Q: The target is a winged helix DNA-binding domain-containing protein from Actinomycetes: MSVTEPTADALPQLEQLLLDPTRLTIVSLVSATNWCEFAFVRANAQLSDSALSKQLTTLGGAGLVEIRKGYVGRRPRTWVRATPAGRERLRTHLAGLQQIADRAQQAAAGLPDDDTDPGTGTSAS

The starting design is a 65-residue minibinder: SEAREVRIFHILLALVILNPEDVSRSALRRARAAYERLEEIARRDPKLALPEDAERRLERLFARL

Computed backbone of the complex, before any changes:
């Protein structure tokens, strides 16, 4: 039994770590600028300090971001940026997600909502 | 919710920032709308404001429209 065309219909290769919407958001945020402050990422991702710290450790260990720690005055500061490989992997991942969303949208548009069918349950008088 | 919108907006911005040479006009229009909404939200919550270099990069892209 021959297999169909799996590469033509196969899901694009996605980053497992970026399937989490929170990590996707974080890497998207930091890719817009060079060095991104922790407070900016926390606010825009709507995370606690500890949750963001764990996410950045995970993303850094995977090579998607670089983490820099230091101080502004006497306050500890953390900065994050996407690595060159991380920007490329994010770009490919987002293209893959867009492709999946486009196919889902086209499938849904091709299946009209039968709830609006004039023949649904309502008898003519 | 506004929080979900903000996350989606950053994803839309990343799409145009990461592939500026291959971005469609419709992607640029969606990104500009997201940018304008973020700017509006950031007036109420300055912690959400994009860094200046990100804003300059985006405005350069939007000039294509």
């Amino acid at each position: 039994m021959s297999v169909t065309e799996p590469t033509a219909d196969a899901l694009p290769q996605l980053e497992q770590l970026l399937l989490d919407p929170t990590r996707l958001t974080i890497v998207s945020l930091v890719s817009a600028t060079n060095w991104c402050e922790f407070a900016f990422v926390r606010a825009n991702a709507q995370l606690s300090d500890s949750a963001l710290s764990k996410q950045l450790t995970t993303l850094g260990g995977a090579g998607l971001v670089e983490i820099r720690k230091g101080y502004v005055g006497r306050r500890p500061r953390t900065w994050v940026r996407a690595t060159p490989a991380g920007r490329e992997r994010l770009r490919t991942h987002l293209a893959g997600l867009q492709q999946i969303a486009d196919r889902a949208q086209q499938a849904a548009a091709g299946l009209p909502d039968d709830d609006t069918d004039p023949g649904t349950g309502t008898s003519a008088s | 919710s506004e929080a979900r919108e903000v996350r989606i907006f950053h994803i839309l911005l990343a799409l145009v920032i990461l592939n500026p040479e291959d971005v469609s006009r419709s992607a640029l229009r969606r990104a500009r709308a997201a940018y304008e909404r973020l700017e509006e939200i950031a007036r109420r919550d300055p912690k959400l404001a994009l860094p200046e270099d990100a804003e300059r990069r985006l405005e350069r892209l939007f000039a294509r429209l």

How does it sit?

A: Every structure and outcome here is a computed prediction, not a measurement. The binder's first helix runs along the target, placing V6 and H10 against target N44, A14 against target S28, and L18 against target R87, L90 and R91. A binder loop carrying L48 and P51 covers target T33, F40, A43 and N44, and the third helix meets target A32 and T33. This design is the first reference, and each trial mutates the best binder so far.

Q: Is A14K predicted to be favourable or unfavourable for binding?

A: Strongly unfavourable. A14 packs against target S28 in the middle of the interface, and with lysine there is no reliable bound pose. The site probably has too little room for a long, charged side chain.

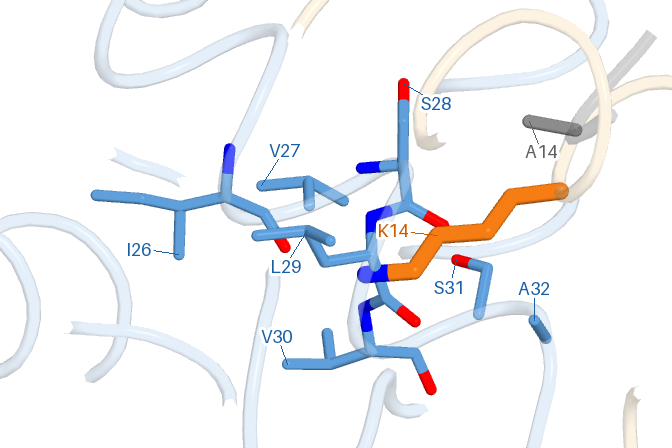
A14K laid onto the reference pose near target S28, L29 and A32, with the old side chain gray, the new one orange and target residues blue. In every panel, a dashed line is a polar contact in that particular model; the text follows the consensus of the predictions, so the two can differ.

Q: True or false: L18Y is expected to favour binding.

A: False; it is expected to disfavour binding greatly. Leucine rests against target L90, R87 and R91, whereas the tyrosine variant finds no convincing placement. A large, rigid ring may not fit between them.

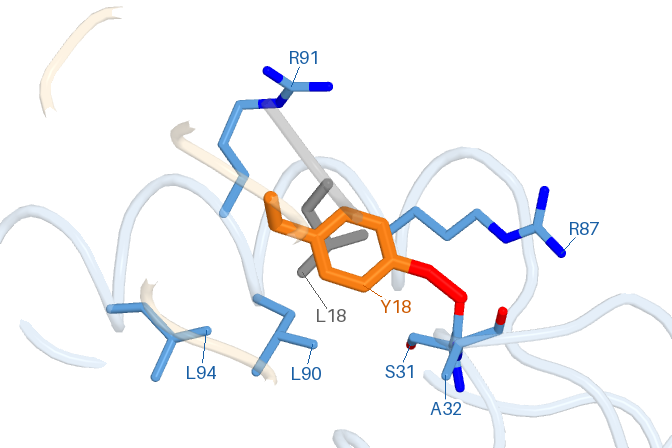
L18Y with target R87, L90, R91 and L94.

Q: What is the expected outcome of L50F+P51L?

A: Likely severely impaired. In the reference, L50 only grazes target F40, while P51 packs against target T33 and F40. The variant has no dependable pose. Added bulk or the loss of proline's rigidity could disturb the loop, but the two mutations cannot be separated.

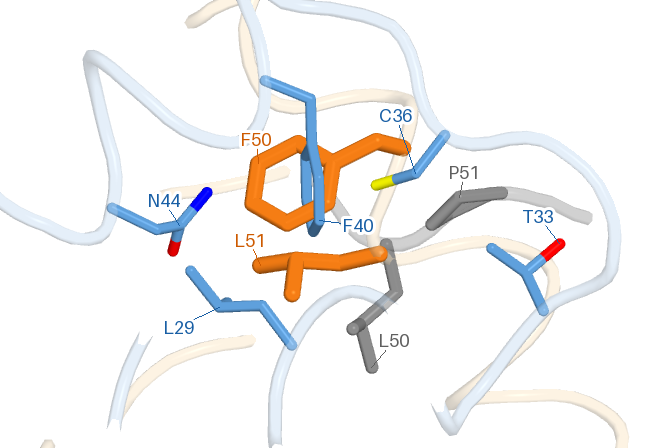
L50F+P51L laid onto the reference pose near target T33, F40 and N44.

Q: Is R60A a predicted gain-of-affinity mutation?

A: Yes, predicted affinity improves. Neither arginine nor alanine at this third-helix position keeps steady contact with the target, so the contacts do not explain the gain. R60A joins the reference.

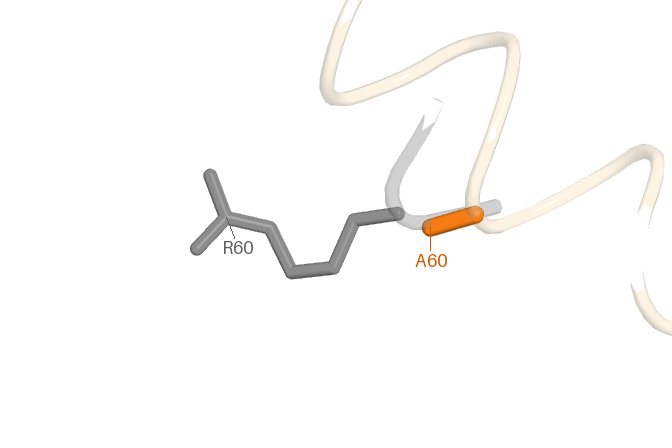
R60A, with no target residue close enough to be drawn.

Q: Does N19Y+L48E compromise predicted binding?

A: Yes, badly. These loop residues sit at separate patches, N19 against target R91 and L48 against target A43 and N44, and the variant cannot be placed with confidence. Either the new ring or the new negative charge could be responsible.

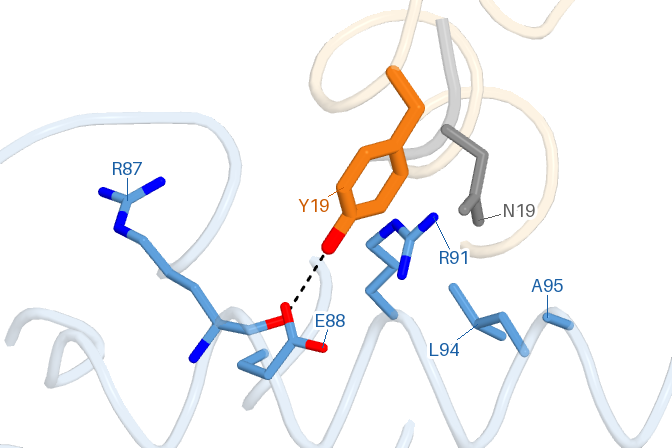
N19Y, from N19Y+L48E, with target R87, R91 and L94.

Q: Does V6I+E59R look favourable or unfavourable in the predictions?

A: Neither; it looks neutral. Isoleucine packs against target N44 as valine does, and position 59, in the third helix, makes no lasting target contact with either charge. The reference stays as it is.

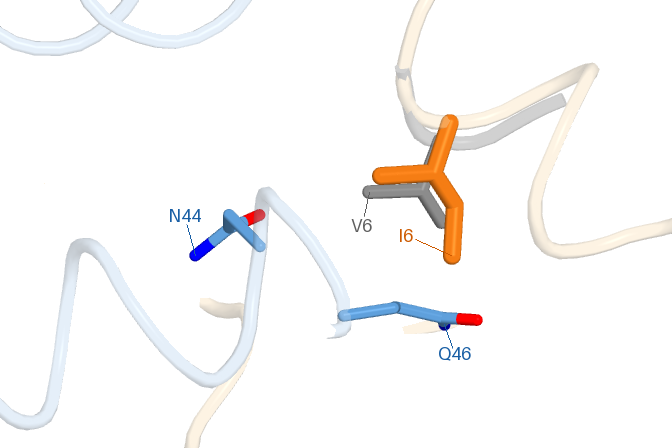
V6I, from V6I+E59R, with target N44 and Q46.

Q: True or false: L48H would favour predicted binding.

A: False; it is predicted to disfavour binding. Histidine keeps the packing on target N44 and adds a hydrogen bond to it, but loses target A43. Elsewhere, binder L18 loses a contact with target S31. The new bond apparently does not repay the lost packing.

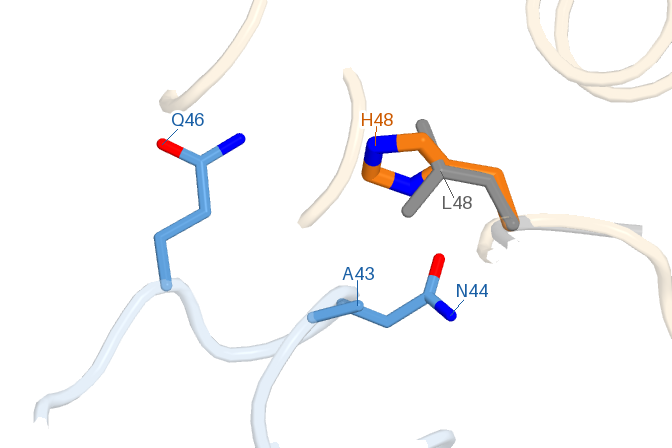
L48H with target A43, N44 and Q46.

Q: What outcome is expected for L48E alone?

A: Likely far weaker binding than the reference. Where leucine packs on target A43 and N44, glutamate merely brushes them and Q46, and binder A3 loses its contact with target Q46. A carboxylate seems poorly suited to covering this patch. L48E alone could account for the result of N19Y+L48E, leaving the effect of N19Y unknown.

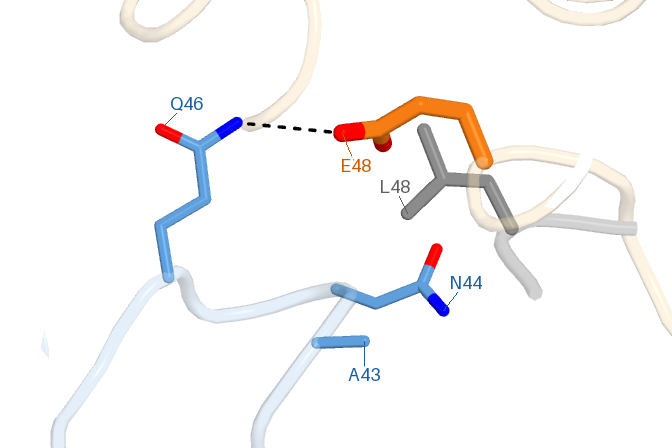
L48E with target A43, N44 and Q46.

Q: Is V6I+L48K expected to gain affinity?

A: Yes, modelled affinity rises. I6 still packs on target N44. K48 retains leucine's packing on target A43 and N44, plausibly through its long hydrocarbon stem, and its backbone now hydrogen-bonds to N44. Binder A3 loses touch with target Q46. V6I looked neutral beside E59R, which hints at a role for lysine, but neither mutation is isolated. Both enter the reference.

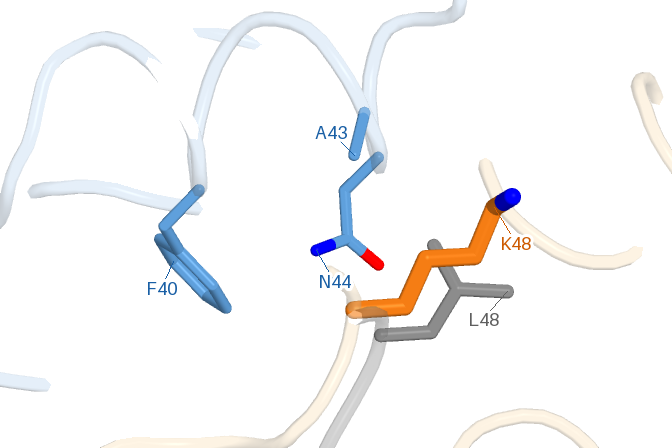
L48K, from V6I+L48K, with target F40, A43 and N44.

Q: Does L38M compromise binding in the predictions?

A: No, predicted binding is intact and about the same. L38, in the second helix, has no steady target contact, and methionine just reaches target N44. Binder L13 also picks up packing on target A32, without evident benefit. The mutation is not kept.

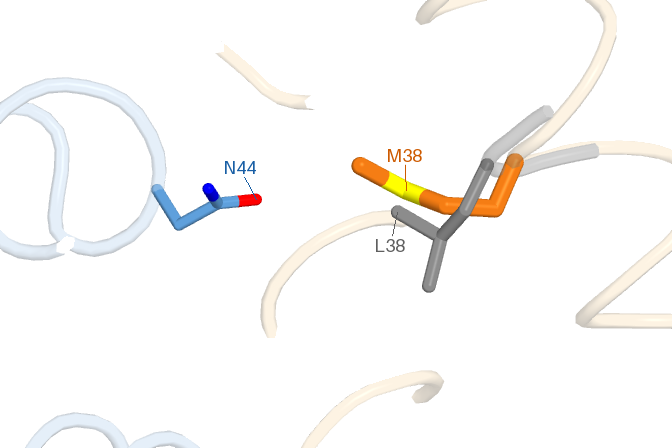
L38M with target N44.

Q: Is A14D computed to be favourable or unfavourable?

A: Highly unfavourable. Aspartate packs on target S28, as alanine does, and even hydrogen-bonds to it. Burying a charge probably costs far more than that bond returns. Together with A14K, this suggests a site that wants something small and uncharged.

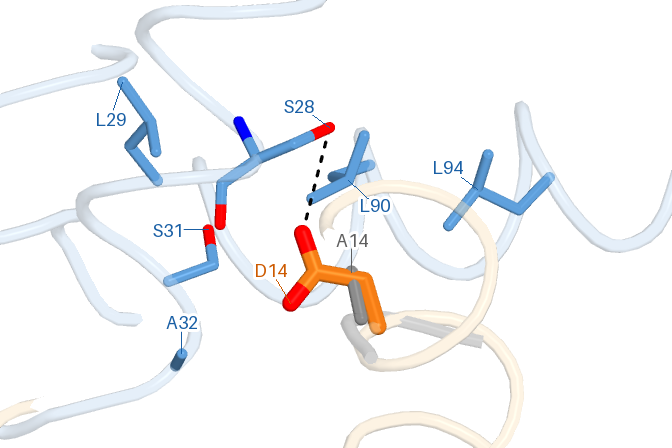
A14D with target S28, L29, A32 and L94.

Q: True or false: L38M+K48D is predicted to favour binding.

A: False; predicted binding drops sharply. M38 again only skims target N44. D48 gives up lysine's packing and backbone hydrogen bond, hardly meeting target A43 and N44. Since L38M alone is neutral, aspartate is the likely cause, echoing glutamate at this position.

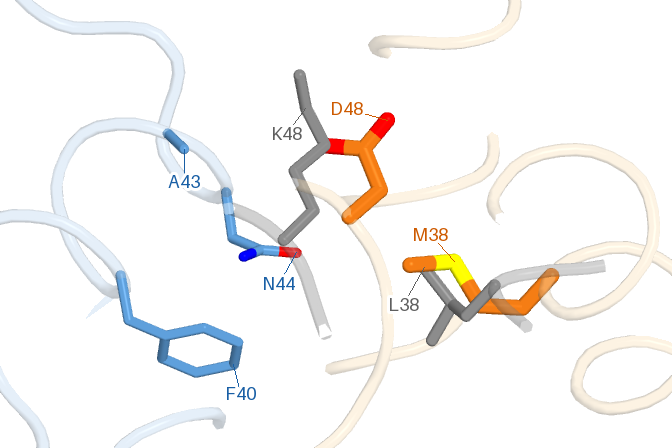
K48D, from L38M+K48D, with target F40, A43 and N44.

Q: What is the expected outcome of L18H+K48R?

A: Likely comparable to the reference. H18 keeps target R87 and R91, loses L90, and gains packing and a hydrogen bond with target S31. R48 preserves lysine's contacts, packs on target Q46, and hydrogen-bonds to Q46 and the backbone of A43. Binder R7 gains a hydrogen bond to the backbone of target A45, while binder R57 loses its bond to the backbone of target A32. The extra polar contacts bring no net gain, though one mutation could be masking the other. Neither is kept.

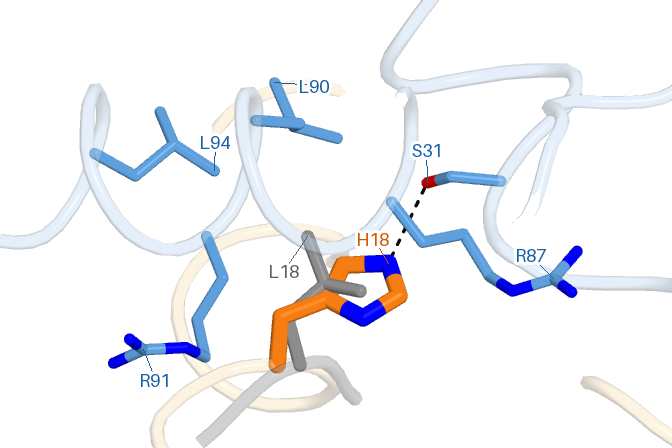
L18H, from L18H+K48R, with target S31, R87, L90 and R91.

Q: Is R7M+K48N a gain in predicted affinity?

A: No, predicted affinity falls steeply. In the first helix, M7 keeps arginine's packing on target T25 and adds target P21, and binder A3 regains target Q46. N48 still packs on target N44 but loses A43 and the backbone hydrogen bond. That resembles the lost coverage with H48, although removing the arginine may also matter.

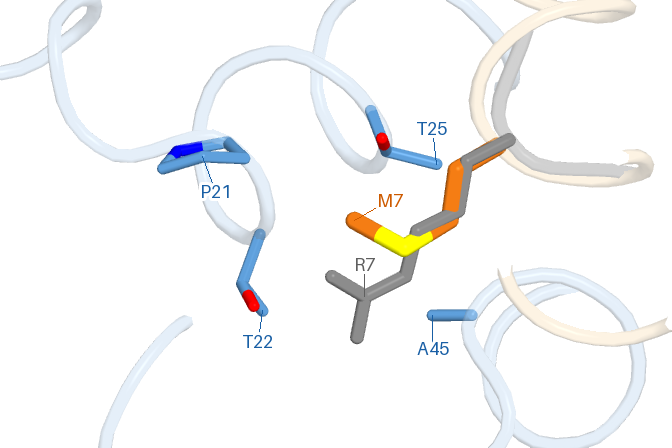
R7M, from R7M+K48N, with target P21, T25 and A45.

Q: Is I6F+L18F expected to compromise binding?

A: Yes, severely. I6 sits against target N44 and L18 against target R87, L90 and R91; with phenylalanine at both, no credible pose emerges. The result fits the idea from L18Y that position 18 lacks room for a six-membered ring, but F6 may contribute too.

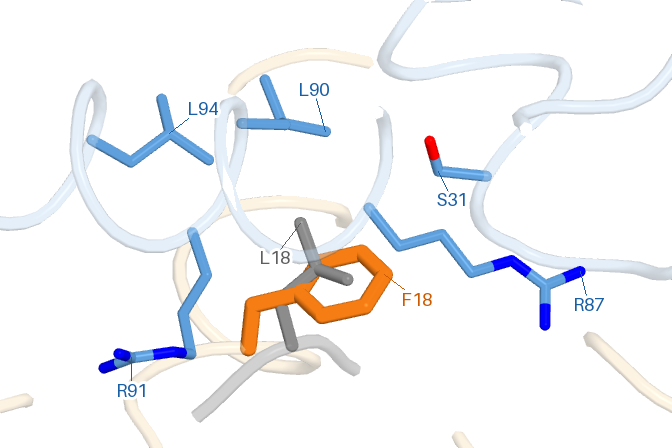
L18F, from I6F+L18F, with target R87, L90, R91 and L94.

Q: Is L15Y+R57K predicted to be favourable or unfavourable?

A: Favourable. Y15, in the first helix, keeps leucine's packing on target L94 and extends to target Q98. K57, in the third, hydrogen-bonds to the backbone of target A32 just as arginine does. Binder N19 also gains a hydrogen bond to target R91. Tyrosine's wider reach is a plausible explanation, but the credit belongs to the pair, and both are carried forward.

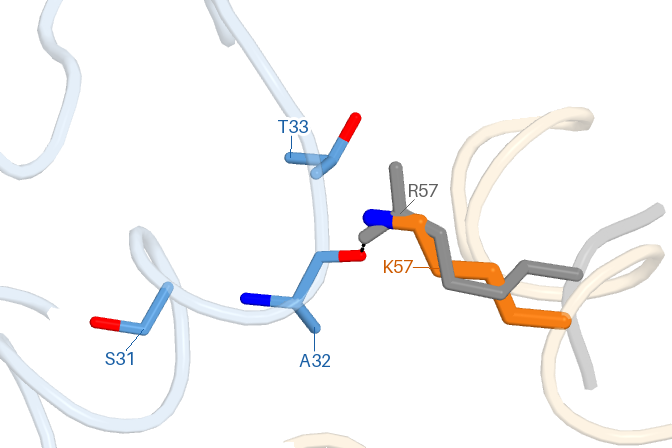
R57K, from L15Y+R57K, with target S31, A32 and T33.

Q: True or false: K48L is expected to favour binding.

A: False; predicted binding is essentially unaffected. Leucine loses the backbone hydrogen bond to target N44 but still packs on A43 and N44. In this design, covering both residues seems to matter more than that bond or the positive charge. The reference keeps K48.

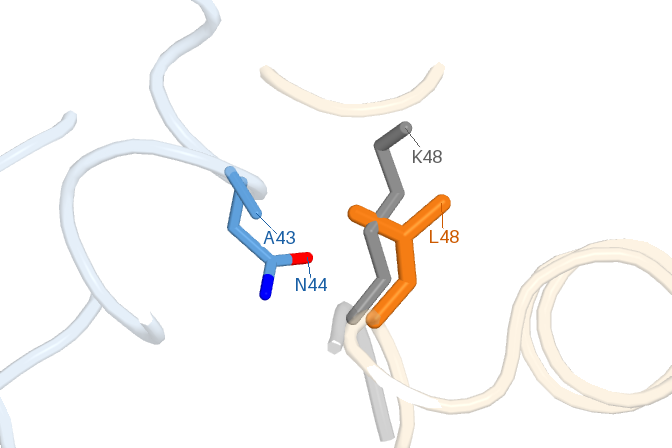
K48L with target A43 and N44.

Q: Which design is best overall?

A: The one carrying V6I+L15Y+L48K+R57K+R60A. It has a confidently modelled interface and is predicted to bind far better than the start.

Its sequence is: SEAREIRIFHILLAYVILNPEDVSRSALRRARAAYERLEEIARRDPKKALPEDAERKLEALFARL

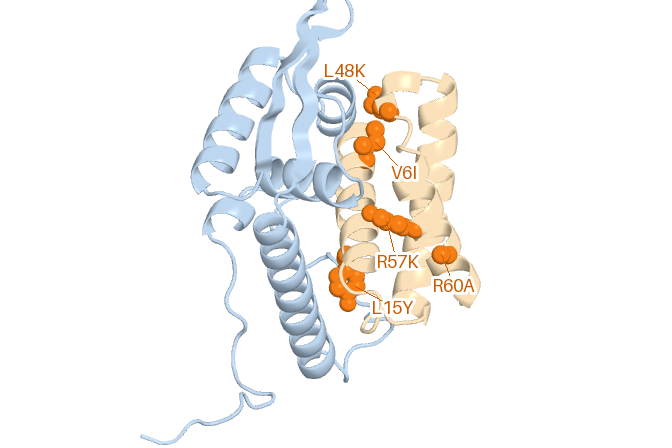
The whole final complex, with the target pale blue, the binder pale orange and side chains that differ from the start as orange spheres.

Q: What does this target want from a binder?

A: The predictions favour a closely fitting first helix: alanine at 14 against target S28, leucine at 18 against target R87, L90 and R91, and valine or isoleucine at 6 against target N44. Histidine at 18 is tolerated alongside R48. Tyrosine at 15, reaching target L94 and Q98, is favoured together with lysine at 57, which bonds to the backbone of target A32. Alanine is preferred to arginine at 60, for reasons the contacts leave open.

At loop position 48, the predictions favour a side chain with enough hydrocarbon to cover both target A43 and N44, such as leucine, lysine or probably arginine. Binder H10 and D53 hydrogen-bond to target N44 and T33 respectively, and I11, I17 and A54 add packing, though no trial varies them. R7, N19 and P51 also meet the target and are changed only in pairs that fare poorly, so keeping them is the cautious choice.

The predictions argue against charge at 14, large aromatic rings at 18, and acidic residues or histidine at 48, with asparagine there also suspect. A new hydrogen bond is not expected to help if it comes at the cost of packing or buries a charge.